# Mutations in a minibinder against ribonuclease VapC

Target, ribonuclease VapC from Thermaceae: MIPERLVLDAGPLIALLHRSDPDHEEAVRGFRRLAEGGARLFLPMPVLFEVFKWLLFQAGPKAAREGLAKVEEGVVVVPFTLEDLEEVRLLLARLPGWGGTLEDAGVALLALRLGAPVWTLNYRDLGAFPALRFWTP

Starting minibinder, 68 residues: SKKVRRKLSRKAKKIIEKVRAMTELSSKKQAMLLLLELVELFNEAVENGEIEEEDRFKLFFSIGNEYS

Predicted complex (target, then binder):
Amino acid sequence: MIPERLVLDAGPLIALLHRSDPDHEEAVRGFRRLAEGGARLFLPMPVLFEVFKWLLFQAGPKAAREGLAKVEEGVVVVPFTLEDLEEVRLLLARLPGWGGTLEDAGVALLALRLGAPVWTLNYRDLGAFPALRFWTP
Amino acid sequence: SKKVRRKLSRKAKKIIEKVRAMTELSSKKQAMLLLLELVELFNEAVENGEIEEEDRFKLFFSIGNEYS
């Protein structure tokens, strides 16, 4: 089913933009269903920067800046503050040995705050957060 | 080639005009749908051999940024 709100990590966005990604067709299908279903798409600012970094590496600075703008137009970018970082630290204190990135933890934090599911291609790391729900296309 | 770029630009402009005419959609929904439709257009061009995959990003963002 299509949620009212959905939190994205970088994986689905990168898969959408990267034709050769093994998950590309799934990403295209997923974004179409979400757009047609009226879901609001959220991501924390660090995830947007992660997408920019990928675009910069793959396509150079002009394409990266233009691509970033197009992604930003379609999503709600949520600021990530020092208070958010402190809350991430509290979450991670309960997960000793967890190997995910701070960007992944930021996705989890935002999703828990919104009561919204996450669409990710990295279940290995995000699956460690026990209250987190997932959406798949 | 210049001829292929012009063809894709025309197709992209039609997509942009079609999506912008969907006034029932919010601007964020229009933006995401437009991104999707342009991804599909350029994927088709690569699959049909009209452009190289390495040129896809340059053409995709260049043409999509022109507006109409």

The site was a mostly helical surface of the target. Binder helix 2 lay across the hydrophobic target residues L16, V28, F31 and L41, while helix 3 covered target L17, W54, L55 and A59. Two target arginines, R19 and R32, paired with binder glutamates.

All structures were modelled, and computation rather than experiment decided whether a mutation strengthened, weakened or maintained binding. Each mutant was built on and compared with the parent sequence, meaning the best design up to that point. Mutated positions always belong to the binder.

## Mutant 1: V to E at position 39

Changing V to E at position 39 caused a large predicted loss. The valine, on helix 2, had rested against target L16, and with glutamate the binder could not be placed reliably. The likely cause was the cost of burying a charge against a hydrophobic surface. The parent sequence stayed.

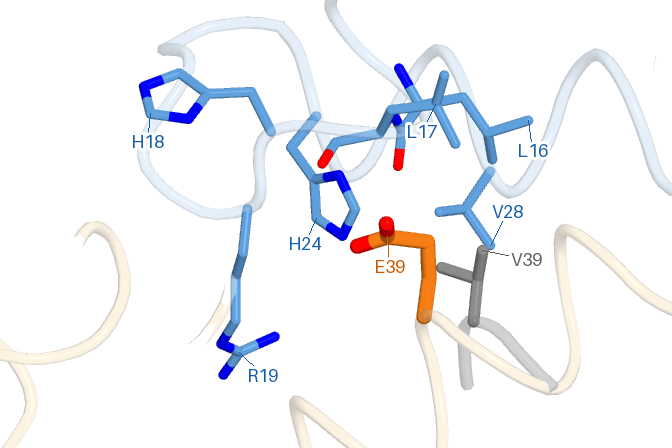
V (gray) to E (orange) at position 39, with target residues including L16, L17 and H24 in blue. Only one of the repeated predictions is pictured each time, with dashes for its possible hydrogen bonds; the text goes by what most predictions agree on, which may be fewer bonds.

## Mutant 2: M to I at position 32, F to N at position 61

The modelled interface deteriorated with M to I at position 32 and F to N at position 61. On helix 2, isoleucine kept target L41 and G74 but exchanged F31 for A35. On helix 3, phenylalanine had spanned target L55, A63, E66 and G67, whereas asparagine reached only K62 and A63, hydrogen bonding to the latter's backbone. Reduced hydrophobic coverage probably hurt, though either mutation could have been responsible. Both were dropped.

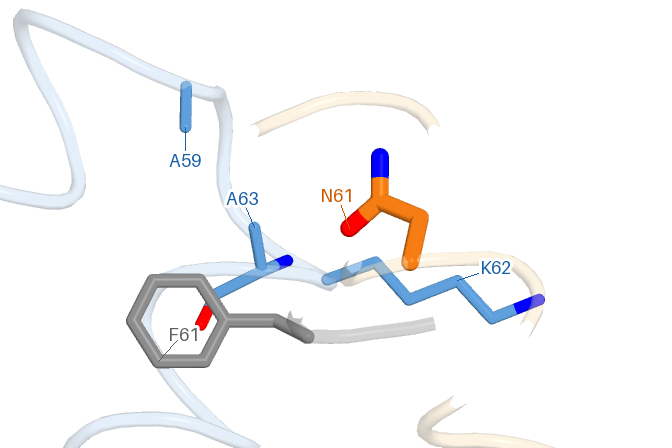
F to N at position 61 near target A59, K62 and A63, with the old binder laid onto the new pose.

## Mutant 3: N to Q at position 65

Replacing N with Q at position 65 left predicted binding about the same. Both amides lay against target E66 from the end of helix 3, so the extra methylene apparently had little to add. N65 remained in the parent sequence.

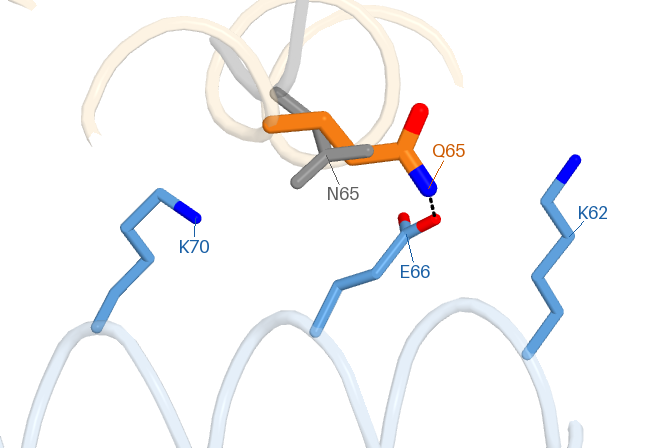
N to Q at position 65, with target K62, E66 and K70.

## Mutant 4: E to L at position 47, E to K at position 53

Together, E to L at position 47 and E to K at position 53 produced a large predicted loss and were discarded. The glutamates, one on each contacting helix, had both formed salt bridges with target R19, and the mutant yielded no trustworthy complex. Removing both acids while placing a positive charge near the arginine plausibly turned attraction into repulsion.

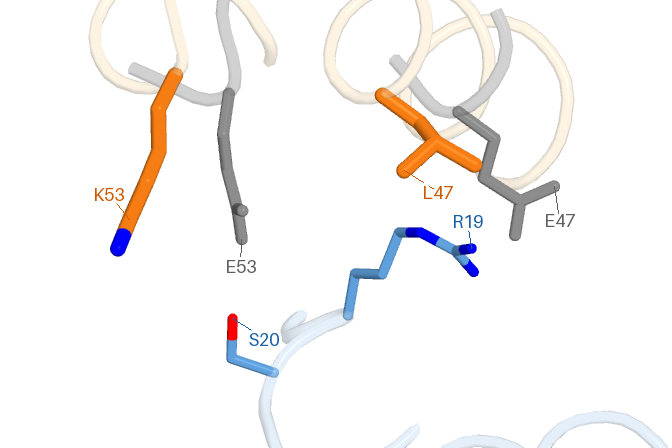
E to L at position 47 and E to K at position 53, with target R19 and S20.

## Mutant 5: N to E at position 65

The modelled interface held steady after N to E at position 65. Glutamate touched target E66 as asparagine had, now bringing two negative charges together. Solvent may have screened the repulsion at this peripheral position. The mutation was not kept.

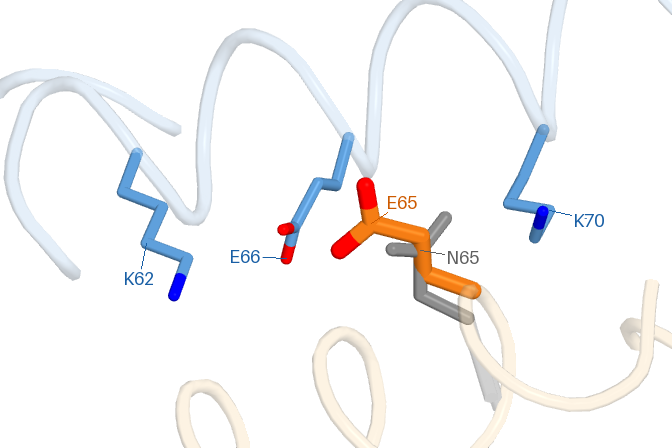
N to E at position 65, with target K62, E66 and K70.

## Mutant 6: E to Y at position 47, F to M at position 57

E to Y at position 47 with F to M at position 57 made no appreciable predicted difference, and the parent sequence stood. Tyrosine only grazed target R19, and binder E53 also lost its salt bridge there. Methionine, on helix 3, kept target L17 and W54 but not A59. Since both bridges could go without a net penalty, their absence alone seemed insufficient to explain mutant 4.

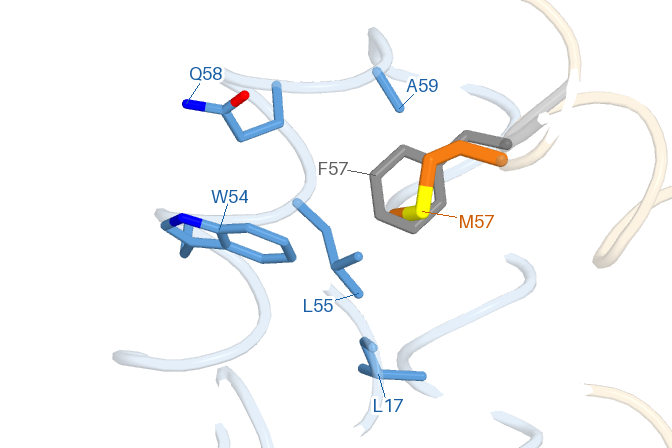
F to M at position 57, with target L17, W54, L55 and A59.

## Mutant 7: L to V at position 36

Changing L to V at position 36 brought a predicted gain. The shorter helix 2 side chain gave up target V28 while keeping F31 and R32. Nearby, binder K29 gained a hydrogen bond to the backbone of target G38, and binder M32 reached target A35. Less bulk may have let the helix settle more favorably. This mutant became the parent sequence.

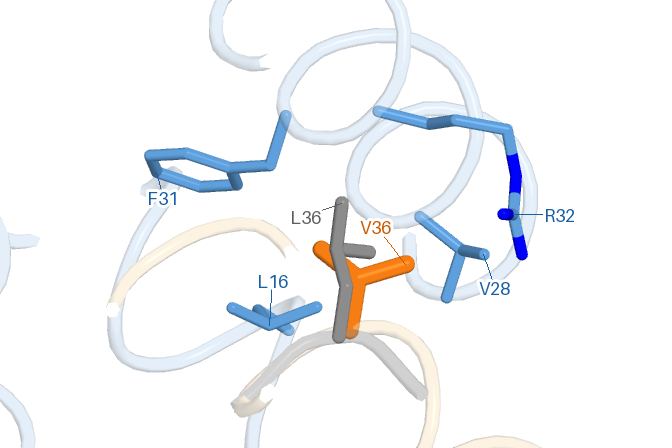
L to V at position 36, with target L16, V28, F31 and R32.

## Mutant 8: N to T at position 43

N to T at position 43 was roughly neutral in the model and was not retained. Threonine stayed against target R19 but lost asparagine's hydrogen bond to target H24. Binder E40, a turn away on helix 2, picked up H24 and gave up its salt bridge with target R32. The polar contacts seemed able to rearrange at little cost.

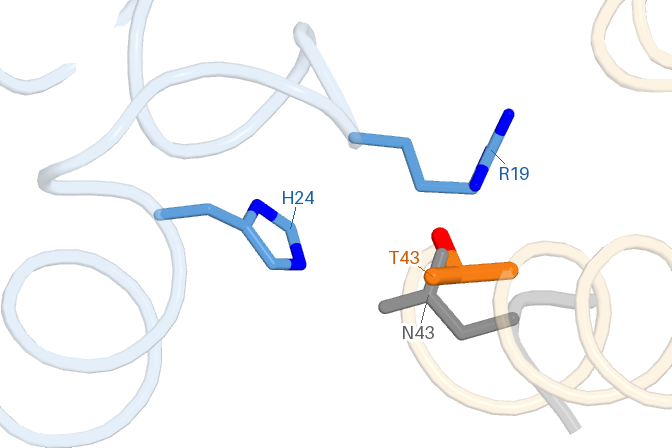
N to T at position 43, with target R19 and H24.

## Mutant 9: F to W at position 61, N to H at position 65

Predicted binding hardly moved with F to W at position 61 and N to H at position 65. Tryptophan covered much the same patch as phenylalanine, trading target L55 for L17, and histidine made a hydrogen bond to target E66, which asparagine had only brushed. A larger aromatic ring appeared acceptable, but neither mutation was carried forward.

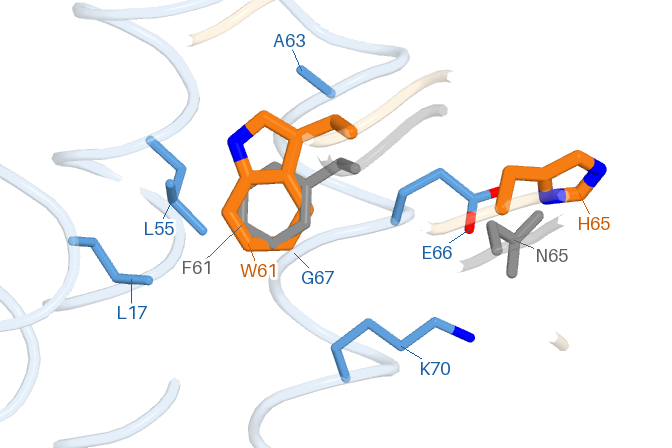
F to W at position 61 and N to H at position 65, with target L17, L55, A63, E66 and K70.

## Mutant 10: K to V at position 28

Substituting V for K at position 28 left the modelled interface about as good as before. Near the start of helix 2, valine still met target G74 and V75, but lacked lysine's contact with V76 and its hydrogen bond to the V75 backbone. Those interactions therefore seemed dispensable. The parent sequence was unchanged.

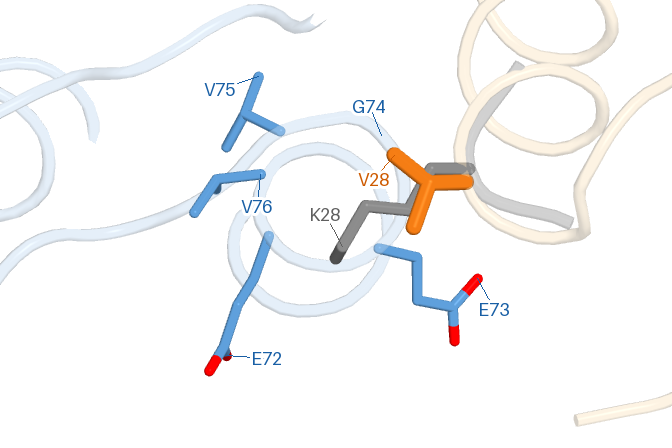
K to V at position 28, with target G74, V75 and V76.

## Mutant 11: R to K at position 20, F to H at position 61

A predicted loss followed R to K at position 20 and F to H at position 61, so both were set aside. Position 20, on helix 1, had no stable target contact with either residue. Histidine kept target A63 and E66 but lost L55, G67 and K70, and binder F57 came off target L17. The smaller, more polar ring was the likelier cause, although it was not tested alone.

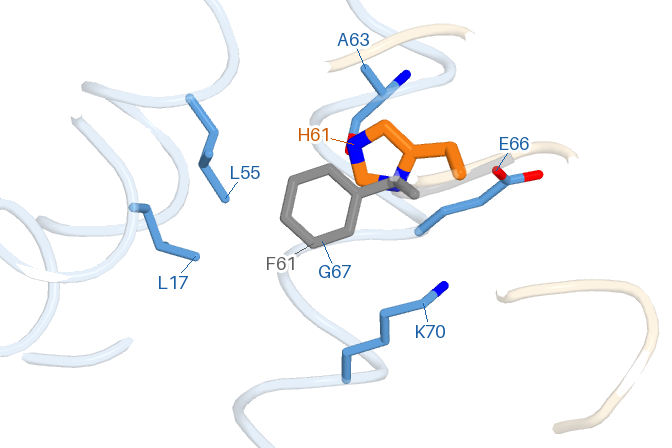
F to H at position 61, with target L55, A63, E66, G67 and K70.

## Mutant 12: K to Y at position 28, R to T at position 56

K to Y at position 28 and R to T at position 56 gave neither a predicted gain nor a loss. Tyrosine added target R40 but lacked the hydrogen bond to target V75. On helix 3, threonine lost arginine's contacts with target R19 and the L17 backbone. New contacts, including binder L35 with target L17, may have compensated. The pair was not adopted.

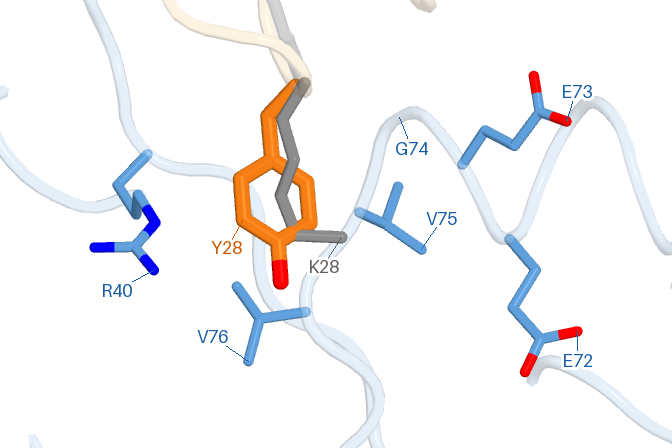
K to Y at position 28, with target R40, G74, V75 and V76.

## Mutant 13: K to A at position 28, K to S at position 29

With K to A at position 28 and K to S at position 29, the modelled interface improved. Alanine retained only target G74, serine touched target A35 in place of G38, and binder L25 reached target E36. Both lysines' hydrogen bonds disappeared, so the contacts did not readily explain the gain. Shorter side chains may have eased the fit beside the target's loops. Both mutations entered the parent sequence.

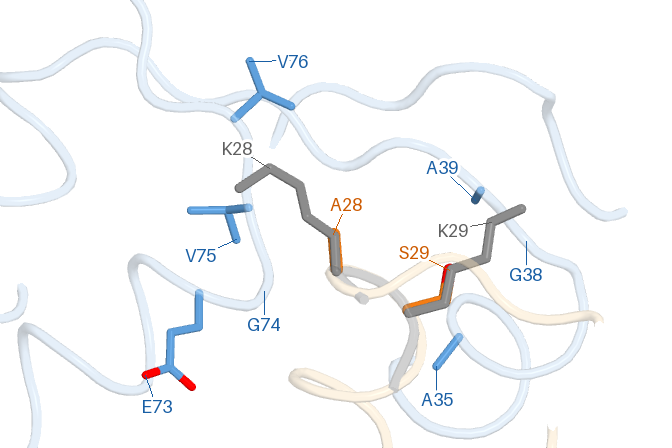
K to A at position 28 and K to S at position 29, with target A35, G38, G74 and V75.

## Mutant 14: M to R at position 32, E to M at position 40

After M to R at position 32 and E to M at position 40, the modelled interface deteriorated sharply, and no dependable binding arrangement emerged. Binder M32 had nestled among target F31, A35, L41 and G74, while binder E40 had touched target V28 and paired with target R32. Forcing a charge into the hydrophobic patch was a plausible cause, though losing the acid may have contributed. Neither mutation was kept.

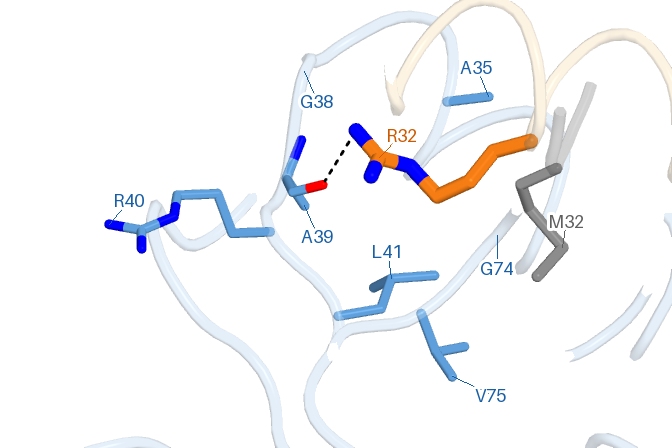
M to R at position 32, with target A35, L41 and G74.

## Mutant 15: A to E at position 28, F to W at position 57

A to E at position 28 with F to W at position 57 left predicted binding essentially level. Glutamate touched only target G74, as alanine had. Tryptophan kept target L17, L55 and A59 but lost W54, so its added bulk found no new partner. The parent sequence remained.

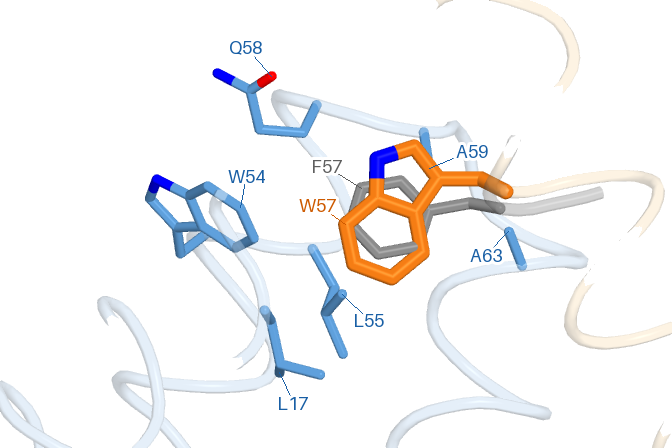
F to W at position 57, with target L17, W54, L55 and A59.

## Mutant 16: V to L at position 39, F to L at position 57

Combining V to L at position 39 with F to L at position 57 yielded a predicted gain, and both were carried forward. In the parent sequence, V39 only skimmed the target, whereas leucine sat against target L16 and L17. Binder L57 kept target W54 and A59 while releasing L17 and L55. Binder L33 and K58 also gained contacts, with target A35 and A59 respectively. Shifting bulk from helix 3 to helix 2 may have improved the fit, but neither mutation could be credited alone.

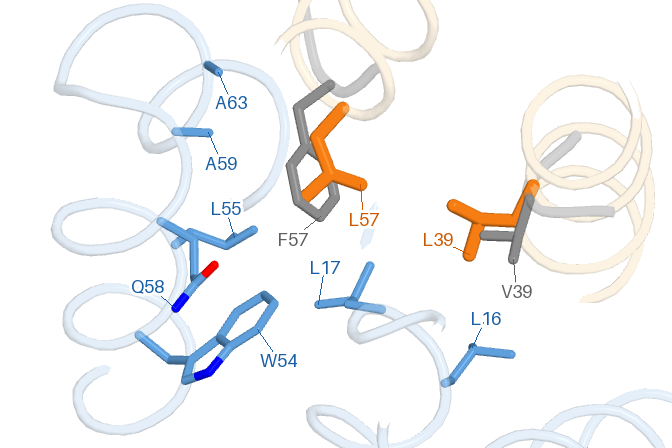
V to L at position 39 and F to L at position 57, with target L16, L17, W54 and A59.

## Mutant 17: A to K at position 28, L to V at position 39

Reverting A to K at position 28 and L to V at position 39 had little predicted effect. Lysine hydrogen bonded to the backbone of target E72 and V75, while valine kept target L16 but lost L17. The changes may have offset each other, or leucine at 39 may not have been essential. Neither reversion was retained.

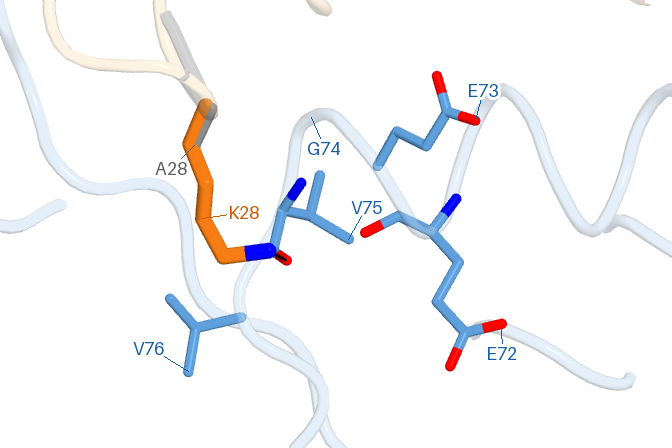
A to K at position 28, with target E72, G74, V75 and V76.

## Mutant 18: A to K at position 28, L to F at position 34

A to K at position 28 with L to F at position 34 was computed to be on a par with the parent sequence, which stayed. Lysine again reached the backbone of target E72 and V75. Phenylalanine met target K70 from a helix 2 position that had lacked a lasting contact. Binder L35 and V36 both left target L16, perhaps cancelling these additions.

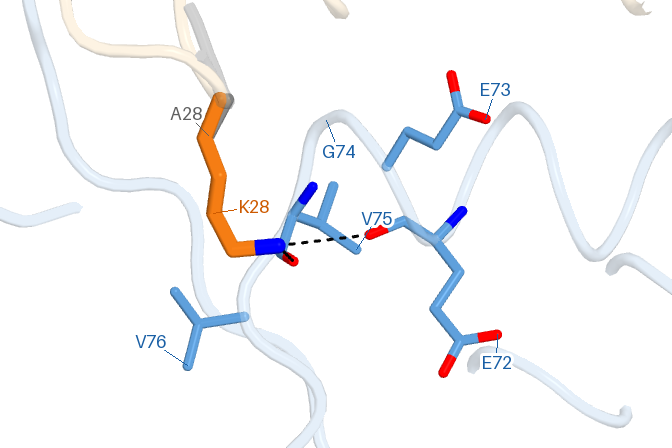
A to K at position 28, beside target E72 through V76.

## The final design and what the target favors

Mutant 16 was the best design overall, with a large predicted gain over the start. It carried K to A at position 28, K to S at 29, L to V at 36, V to L at 39 and F to L at 57.

Final sequence: SKKVRRKLSRKAKKIIEKVRAMTELSSASQAMLLLVELLELFNEAVENGEIEEEDRLKLFFSIGNEYS

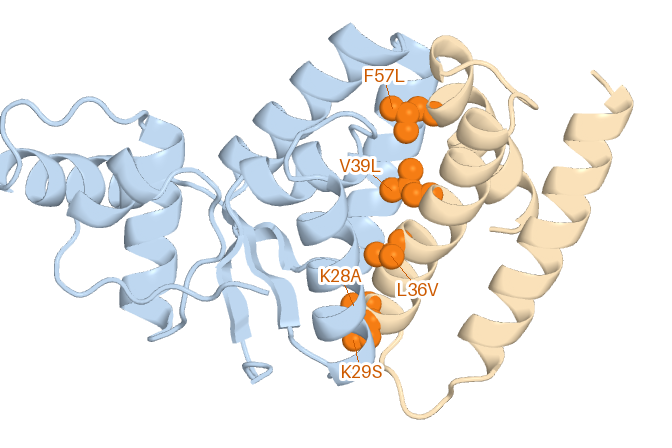
The final complex, with the target pale blue, the binder pale orange and side chains that differ from the start as orange spheres.

The predictions favored a hydrophobic face on binder helix 2, formed by M32, L35, V36 and L39, against target L16, L17, F31 and L41. Fit seemed to matter more than bulk: valine outperformed leucine at 36, and either could serve at 39. On helix 3, position 61 did best with a large aromatic ring, F or W. Position 57 accepted several hydrophobic side chains, with leucine favored when paired with L39.

Around this core, the best modelled design kept E37 near target R32, and E47 and E53 near target R19, although individual salt bridges appeared expendable. Small residues at binder positions 28 and 29 were favored as a pair, while positions 28 and 65 tolerated varied chemistry, and extra hydrogen bonds there brought no evident benefit.

The predictions argued most directly against a charge at binder position 39. Paired mutations also warned against arginine at 32 with loss of the acid at 40, smaller polar residues at 61, and replacing both acids beside target R19 while adding a positive charge there.